Minibinder mutations against a Eubacteriales amidohydrolase

The binder covered a largely helical surface of an amidohydrolase from Eubacteriales. Two target helices, one of them near the N-terminus, supplied much of the site, with a patch of strand and several loops alongside. The 73-residue binder met this surface mainly through its first and third helices.

Target sequence: MNQADLSLAAALRHALHAHPELSGQETWTKARLMDFLMEHTHLALYDRGSWFYALCRGRGEGKIAFRADFDALPIEETCDLPYHSQCPGVAHKCGHDGHSAALALLGLTLERTGADRDVTSSFSPPRRWGPAAKPAPLC

Starting binder sequence: NSFFSTSKLVLLVFLLMKAIQYVIEHEDEEIDPEDLRKYLKKVLKERGYDSISEEEFDDIFDIVMKFLDLFFQ

Here is the predicted structure of the unmutated complex.
Amino acid sequence: MNQADLSLAAALRHALHAHPELSGQETWTKARLMDFLMEHTHLALYDRGSWFYALCRGRGEGKIAFRADFDALPIEETCDLPYHSQCPGVAHKCGHDGHSAALALLGLTLERTGADRDVTSSFSPPRRWGPAAKPAPLC
Amino acid sequence: NSFFSTSKLVLLVFLLMKAIQYVIEHEDEEIDPEDLRKYLKKVLKERGYDSISEEEFDDIFDIVMKFLDLFFQ
């Protein structure tokens, strides 16, 4: 894993943080993640409407799957960050932007190394409940 | 770079996600890197990854710390 991949993933996380979207409304977030993977990898992408997944076919048998929810919360961002949410009343306060960026980092690394088994990375809205009423972490 | 097998890469991503959640849950606190290290070792033990060497874990942890520094400034 090299510094360039880490820097790309960090920049992606900051872009996602600045453009949070509520559960069921993550159209820009999905497109941004797909564009990132298309720009930087040859992984097969499968668009499933509200969600998508990336597949790295492995050299051998076995399967591993990762999943990241990419929704944000209906909460005002209180931190004064360079990548502060540009959407009033919506913020990534549960770390889903970071989870998505970590899976994107996996994608960058798989592009270089391949895998010894199939690796599926899924990016989606939450499976069952809309935006949860979670307390926001303080900044 | 060629030091990471598929299994080690999967472990790195898993620990990255756990580390992100730890930072979010402790945002109001000064985070001691050694407390995060102990937490991640505990998570590995709970998942049954007792076979990872200390050297391999330290390599992964260094990457996790670089990741967190870049992500959270």

All structures and changes in binding described here were computed, and none was measured experimentally. Each variant was built on the working design, the best so far, and compared with it. Mutations always refer to the binder.

The L16M mutation was predicted to be advantageous. Leucine had rested on target A102, whereas methionine reached target M1 and L105. Its longer, more flexible chain may have fitted this nonpolar surface better, although binder F67 lost contact with target L6. The variant became the working design.

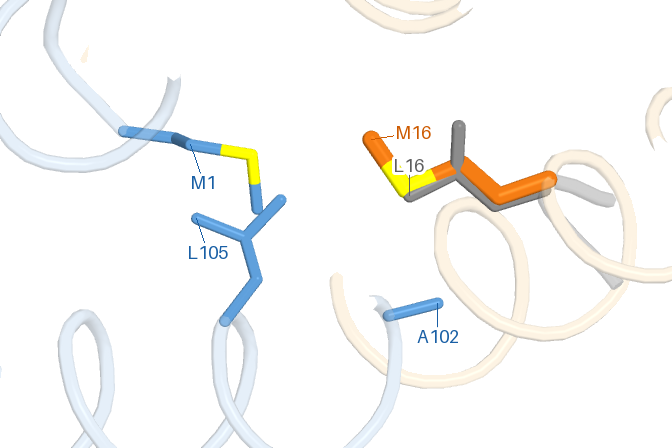
L16M near target M1, A102 and L105, with the old side chain gray, the new one orange and target residues blue. The close-ups each come from a single predicted structure, whose polar contacts are dashed; some don't hold up in repeat predictions, and the text doesn't count them.

With F71D, predicted binding was much weaker. The phenylalanine had nestled against target A9, A10, R13, G98 and A101, while its backbone hydrogen-bonded to target R13 and H14. Aspartate held none of these contacts, and the binder shifted. A short, charged side chain probably could not fill a site lined largely by alanine and glycine. The mutation was dropped.

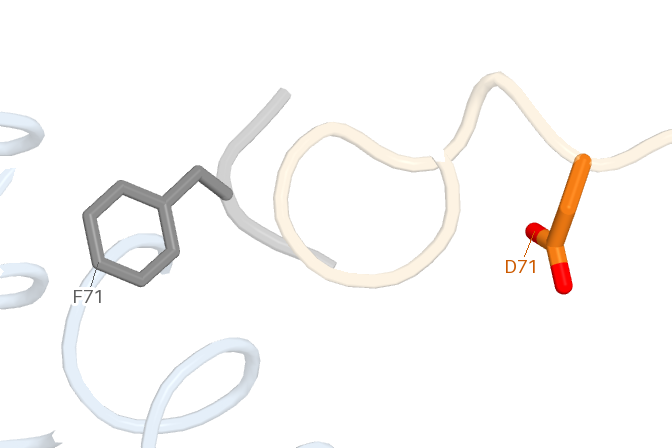
F71D, with the old binder overlaid on the new pose and no target residue near enough to draw.

Together, T6S, K66R and L70Y left predicted binding about the same. Serine preserved the threonine's hydrogen bonding to target D116. Arginine bonded to the backbone of target M1, and tyrosine bonded to target Q3 while lying against L6 and S7. The leucine's backbone bond to target H14 disappeared, as did the bond from binder S7 to target R117, so gains and losses may have cancelled. The working design was unchanged.

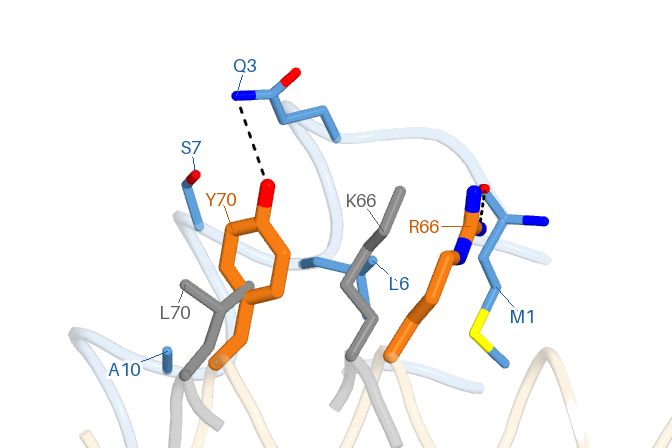
L70Y and K66R beside target M1, Q3, L6, S7 and A10.

The pair K66E and F72K was predicted to be damaging and was discarded. Glutamate gained a hydrogen bond to target Q3, but lysine gave up the phenylalanine's contact with target R13 and only grazed Y83. Binder F71 also lost its backbone bond to target H14. A positive charge in place of a ring beside an arginine was a plausible cause, though it was not tested alone.

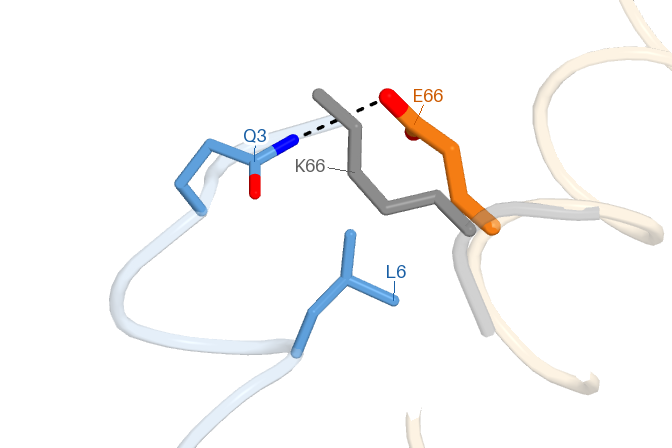
K66E with target Q3 and L6.

Predicted binding was weaker for the variant carrying S2T, E27N and F71Y. Position 2 remained marginal, but asparagine removed the salt bridge from binder E27 to target K93. Tyrosine still touched target R13 and G98, yet no longer met A9, A10 or A101, which suggested little room for its hydroxyl. Either loss could have mattered, and the variant was set aside.

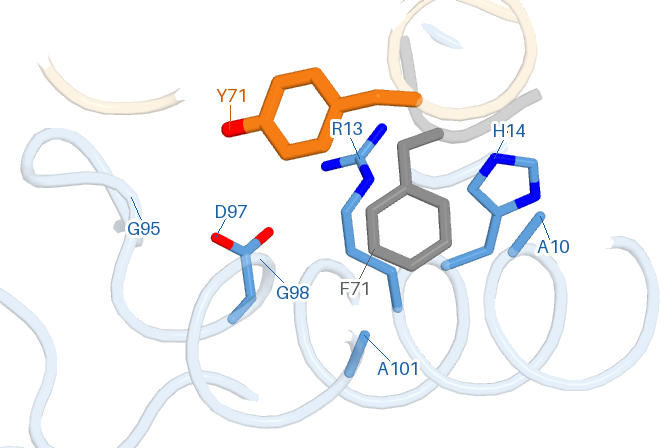
F71Y among target A10, R13, H14, G98 and A101.

Combining K66Q, F72L and Q73F was predicted to be severely damaging. Leucine made no lasting contact where phenylalanine had covered target R13, and the new residues at 66 and 73 only brushed the target. Binder F71 again lost its bond to target H14, hinting that the ring at 72 helped seat the end of the helix. None of these mutations was kept.

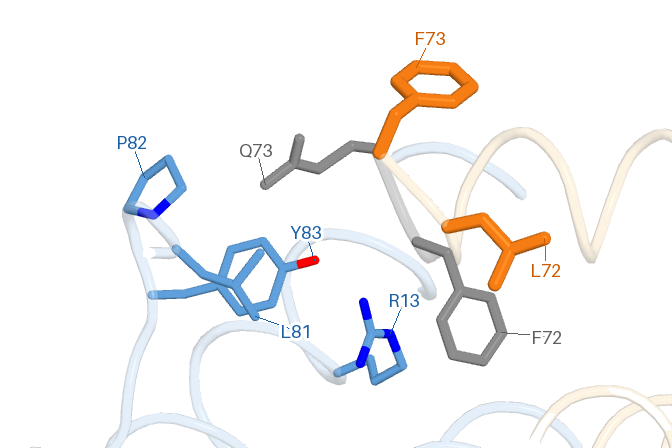
F72L and Q73F near target R13, L81, P82 and Y83.

D69R with L70Y was predicted to be tolerated, without displacing the working design. Neither residue at 69 engaged the target steadily. Tyrosine again exchanged the backbone bond to target H14 for a bond to Q3 and broader packing that took in S7, apparently an even trade.

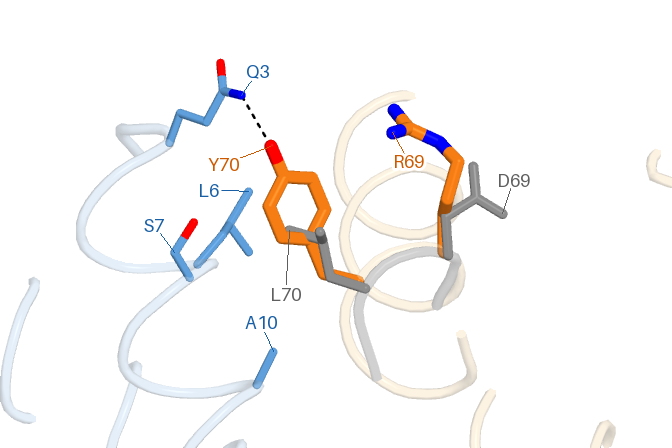
L70Y and D69R with target Q3, L6, S7 and A10.

The variant with V13E, L70F and F72W had far weaker predicted binding and was dropped. Tryptophan retained the contact with target R13, and phenylalanine covered the same residues as the tolerated tyrosine at 70. Glutamate, however, replaced a nonpolar valine and lay against target F66, L103 and L106. Burying a charge among hydrophobic side chains was the likeliest cost, although no variant isolated it.

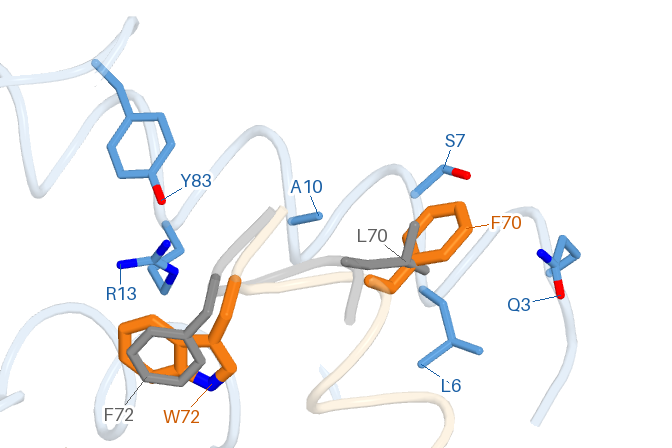
L70F and F72W beside target Q3, L6, S7, R13 and Y83.

Q21D, K66R and F67M were together predicted to be advantageous, and all three entered the working design. Aspartate kept the glutamine's hydrogen bond to target H99, where a carboxylate could be a good partner for histidine. Arginine lay more firmly on target L6 than lysine had, while methionine lost the phenylalanine's contact with target A102. These modest changes did not clearly explain the gain or single out one mutation.

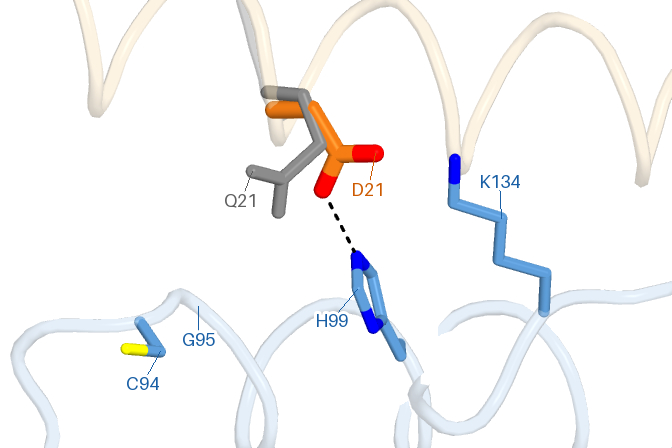
Q21D with target C94, G95, H99 and K134.

Introducing F14K, F71Y and F72Y weakened predicted binding, so the working design stood. Position 14 lost only a glancing contact with target F66. Neither tyrosine held on to the target, leaving the site around target A9, A10 and R13 without either ring. This was consistent with the added hydroxyls fitting poorly at the binder's C-terminal end.

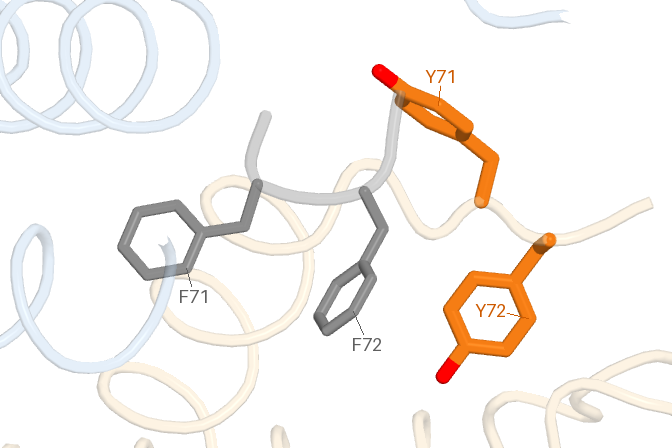
F71Y and F72Y, with the old binder overlaid on the new pose and no target residue within drawing range.

I20N and Y49V made little difference to predicted binding and were not adopted. Isoleucine had lain on target G98 and H99; asparagine stayed on G98 and hydrogen-bonded to the backbone of target G95. Accessible backbone around these glycines may have let a polar residue substitute for a hydrophobic one. Position 49 had no consistent target contact in either form.

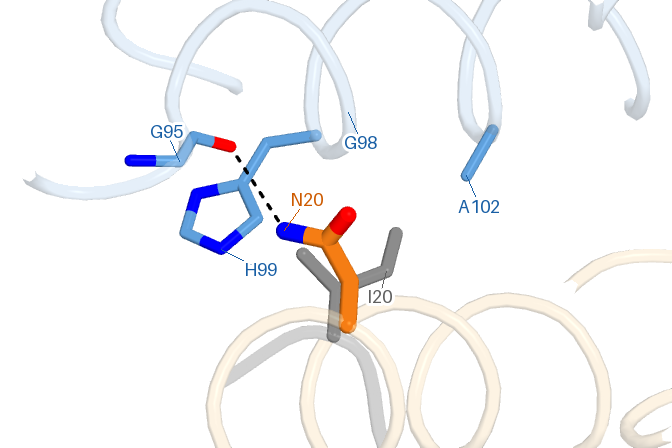
I20N with target G95, G98, H99 and A102.

With S5N and V13Y, predicted binding was stronger. Tyrosine kept the valine's contacts with target F66 and L106, extended to L103 and hydrogen-bonded to the backbone of target R67. It touched the same hydrophobic residues as the earlier glutamate, but with an uncharged ring that presumably suited them better. Asparagine only skimmed target D116, though neighboring binder F4 gained contacts with target R59 and G114, so the credit could not be assigned to tyrosine alone. Both mutations were carried forward.

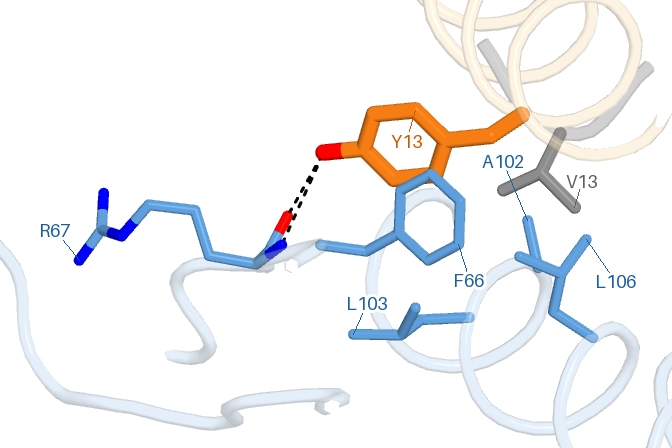
V13Y among target F66, R67, A102, L103 and L106.

The combination of S7E, R66L and F71S was predicted to be highly damaging and was discarded. Leucine maintained the contact with target L6, and position 7 lost only a faint touch on target R117. Serine abandoned the whole site that F71 had filled, and the binder moved, with its F3 and F4 losing contacts too. The resemblance to F71D pointed to the missing ring.

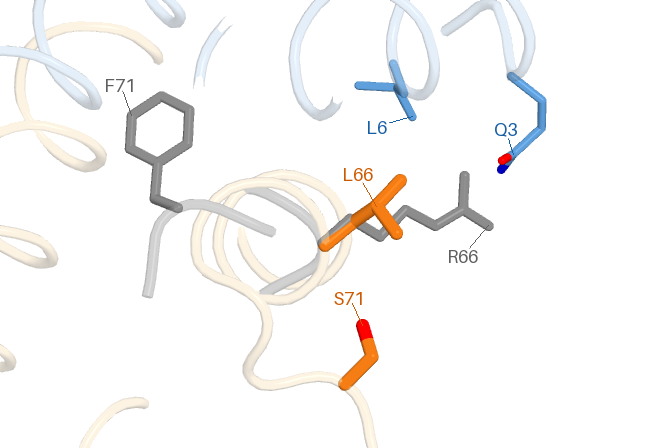
F71S and R66L near target Q3 and L6, with the old binder overlaid on the new pose.

F3S, T6I and M16T gave weaker predicted binding and were left out. Serine lost the phenylalanine's contact with target T109, and threonine at 16 scarcely reached target A102. Isoleucine lacked the hydroxyl of binder T6, and the hydrogen bonds to target D116 and R117 vanished. Binder F4 also lost contacts, suggesting that the N-terminal segment had loosened.

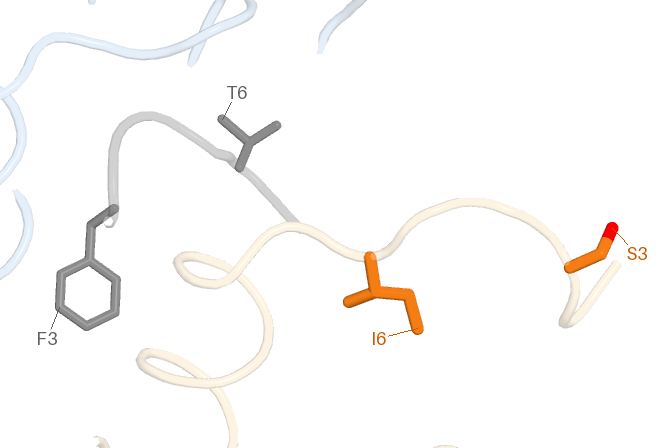
T6I and F3S, with the old binder overlaid on the new pose and no target residue close enough to show.

On its own, I24Y was predicted to be neutral. Tyrosine retained the isoleucine's packing on target C94 and G95, reached K93 and hydrogen-bonded to target R13 and D97. The new bonds may merely have replaced ones these charged groups would make with water. Isoleucine stayed in the working design.

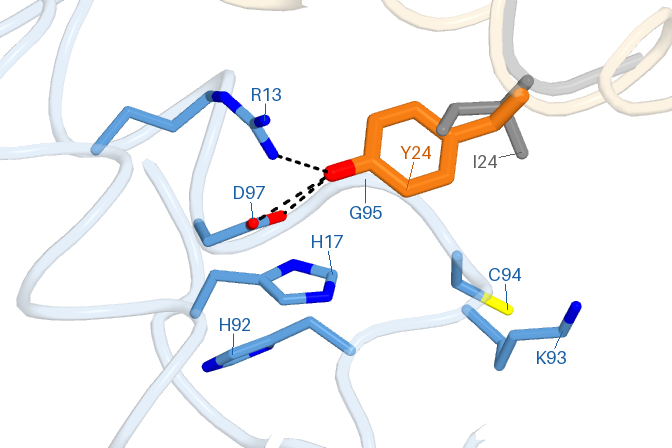
I24Y with target R13, K93, C94, G95 and D97.

For F3Y, L70N and F72K, predicted binding was weaker, and the variant was not kept. The ring at 3 moved from target T109 to R59 and D116. Asparagine bonded to target Q3, but the backbone bond from 70 to target H14 was lost. Lysine again left target R13 uncovered, and its backbone bond to target Y83 apparently did not make up for the combined losses.

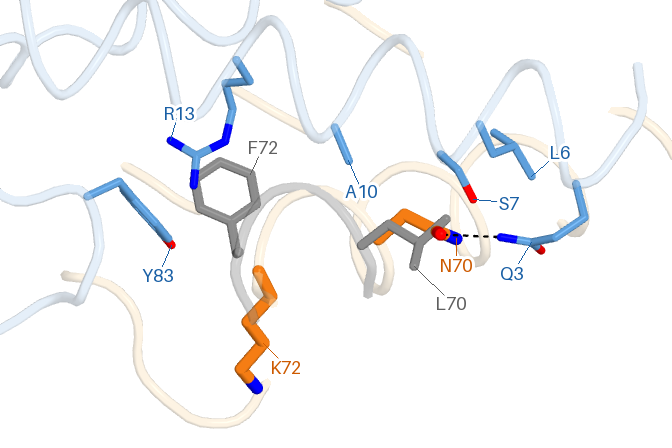
L70N and F72K near target Q3, L6, R13 and Y83.

The best design overall carried S5N, V13Y, L16M, Q21D, K66R and F67M. Its predicted binding was much stronger than that of the starting design, and its interface was modelled with confidence.

Final binder sequence: NSFFNTSKLVLLYFLMMKAIDYVIEHEDEEIDPEDLRKYLKKVLKERGYDSISEEEFDDIFDIVMRMLDLFFQ

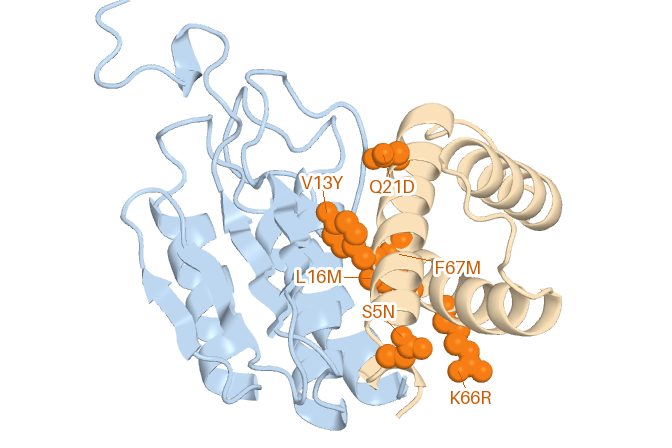
The final complex, with the target pale blue, the binder pale orange and side chains that differ from the start as orange spheres.

The predictions favored phenylalanine at binder position 71, set against target A9, A10, R13, G98 and A101, and another at 72 covering target R13. Every variant that changed either was predicted to bind more weakly, though only F71D was tested alone. Along the first helix, they favored uncharged, largely hydrophobic side chains over target F66, A102, L103 and L106, including tyrosine at 13 and methionine at 16. Polar contacts bordered this core: a small hydroxyl-bearing residue at 6 for target D116 and R117, aspartate at 21 for target H99, and glutamate at 27 for target K93. Arginine at 66 and methionine at 67 belonged to a favored combination, while positions 20, 24 and 70 accepted some polar or aromatic replacements without a predicted gain. The changes to avoid, on these predictions, were shrinking or hydroxylating the ring at 71, losing the contact between 72 and target R13, and probably burying a charge at 13 or removing the hydroxyl at 6.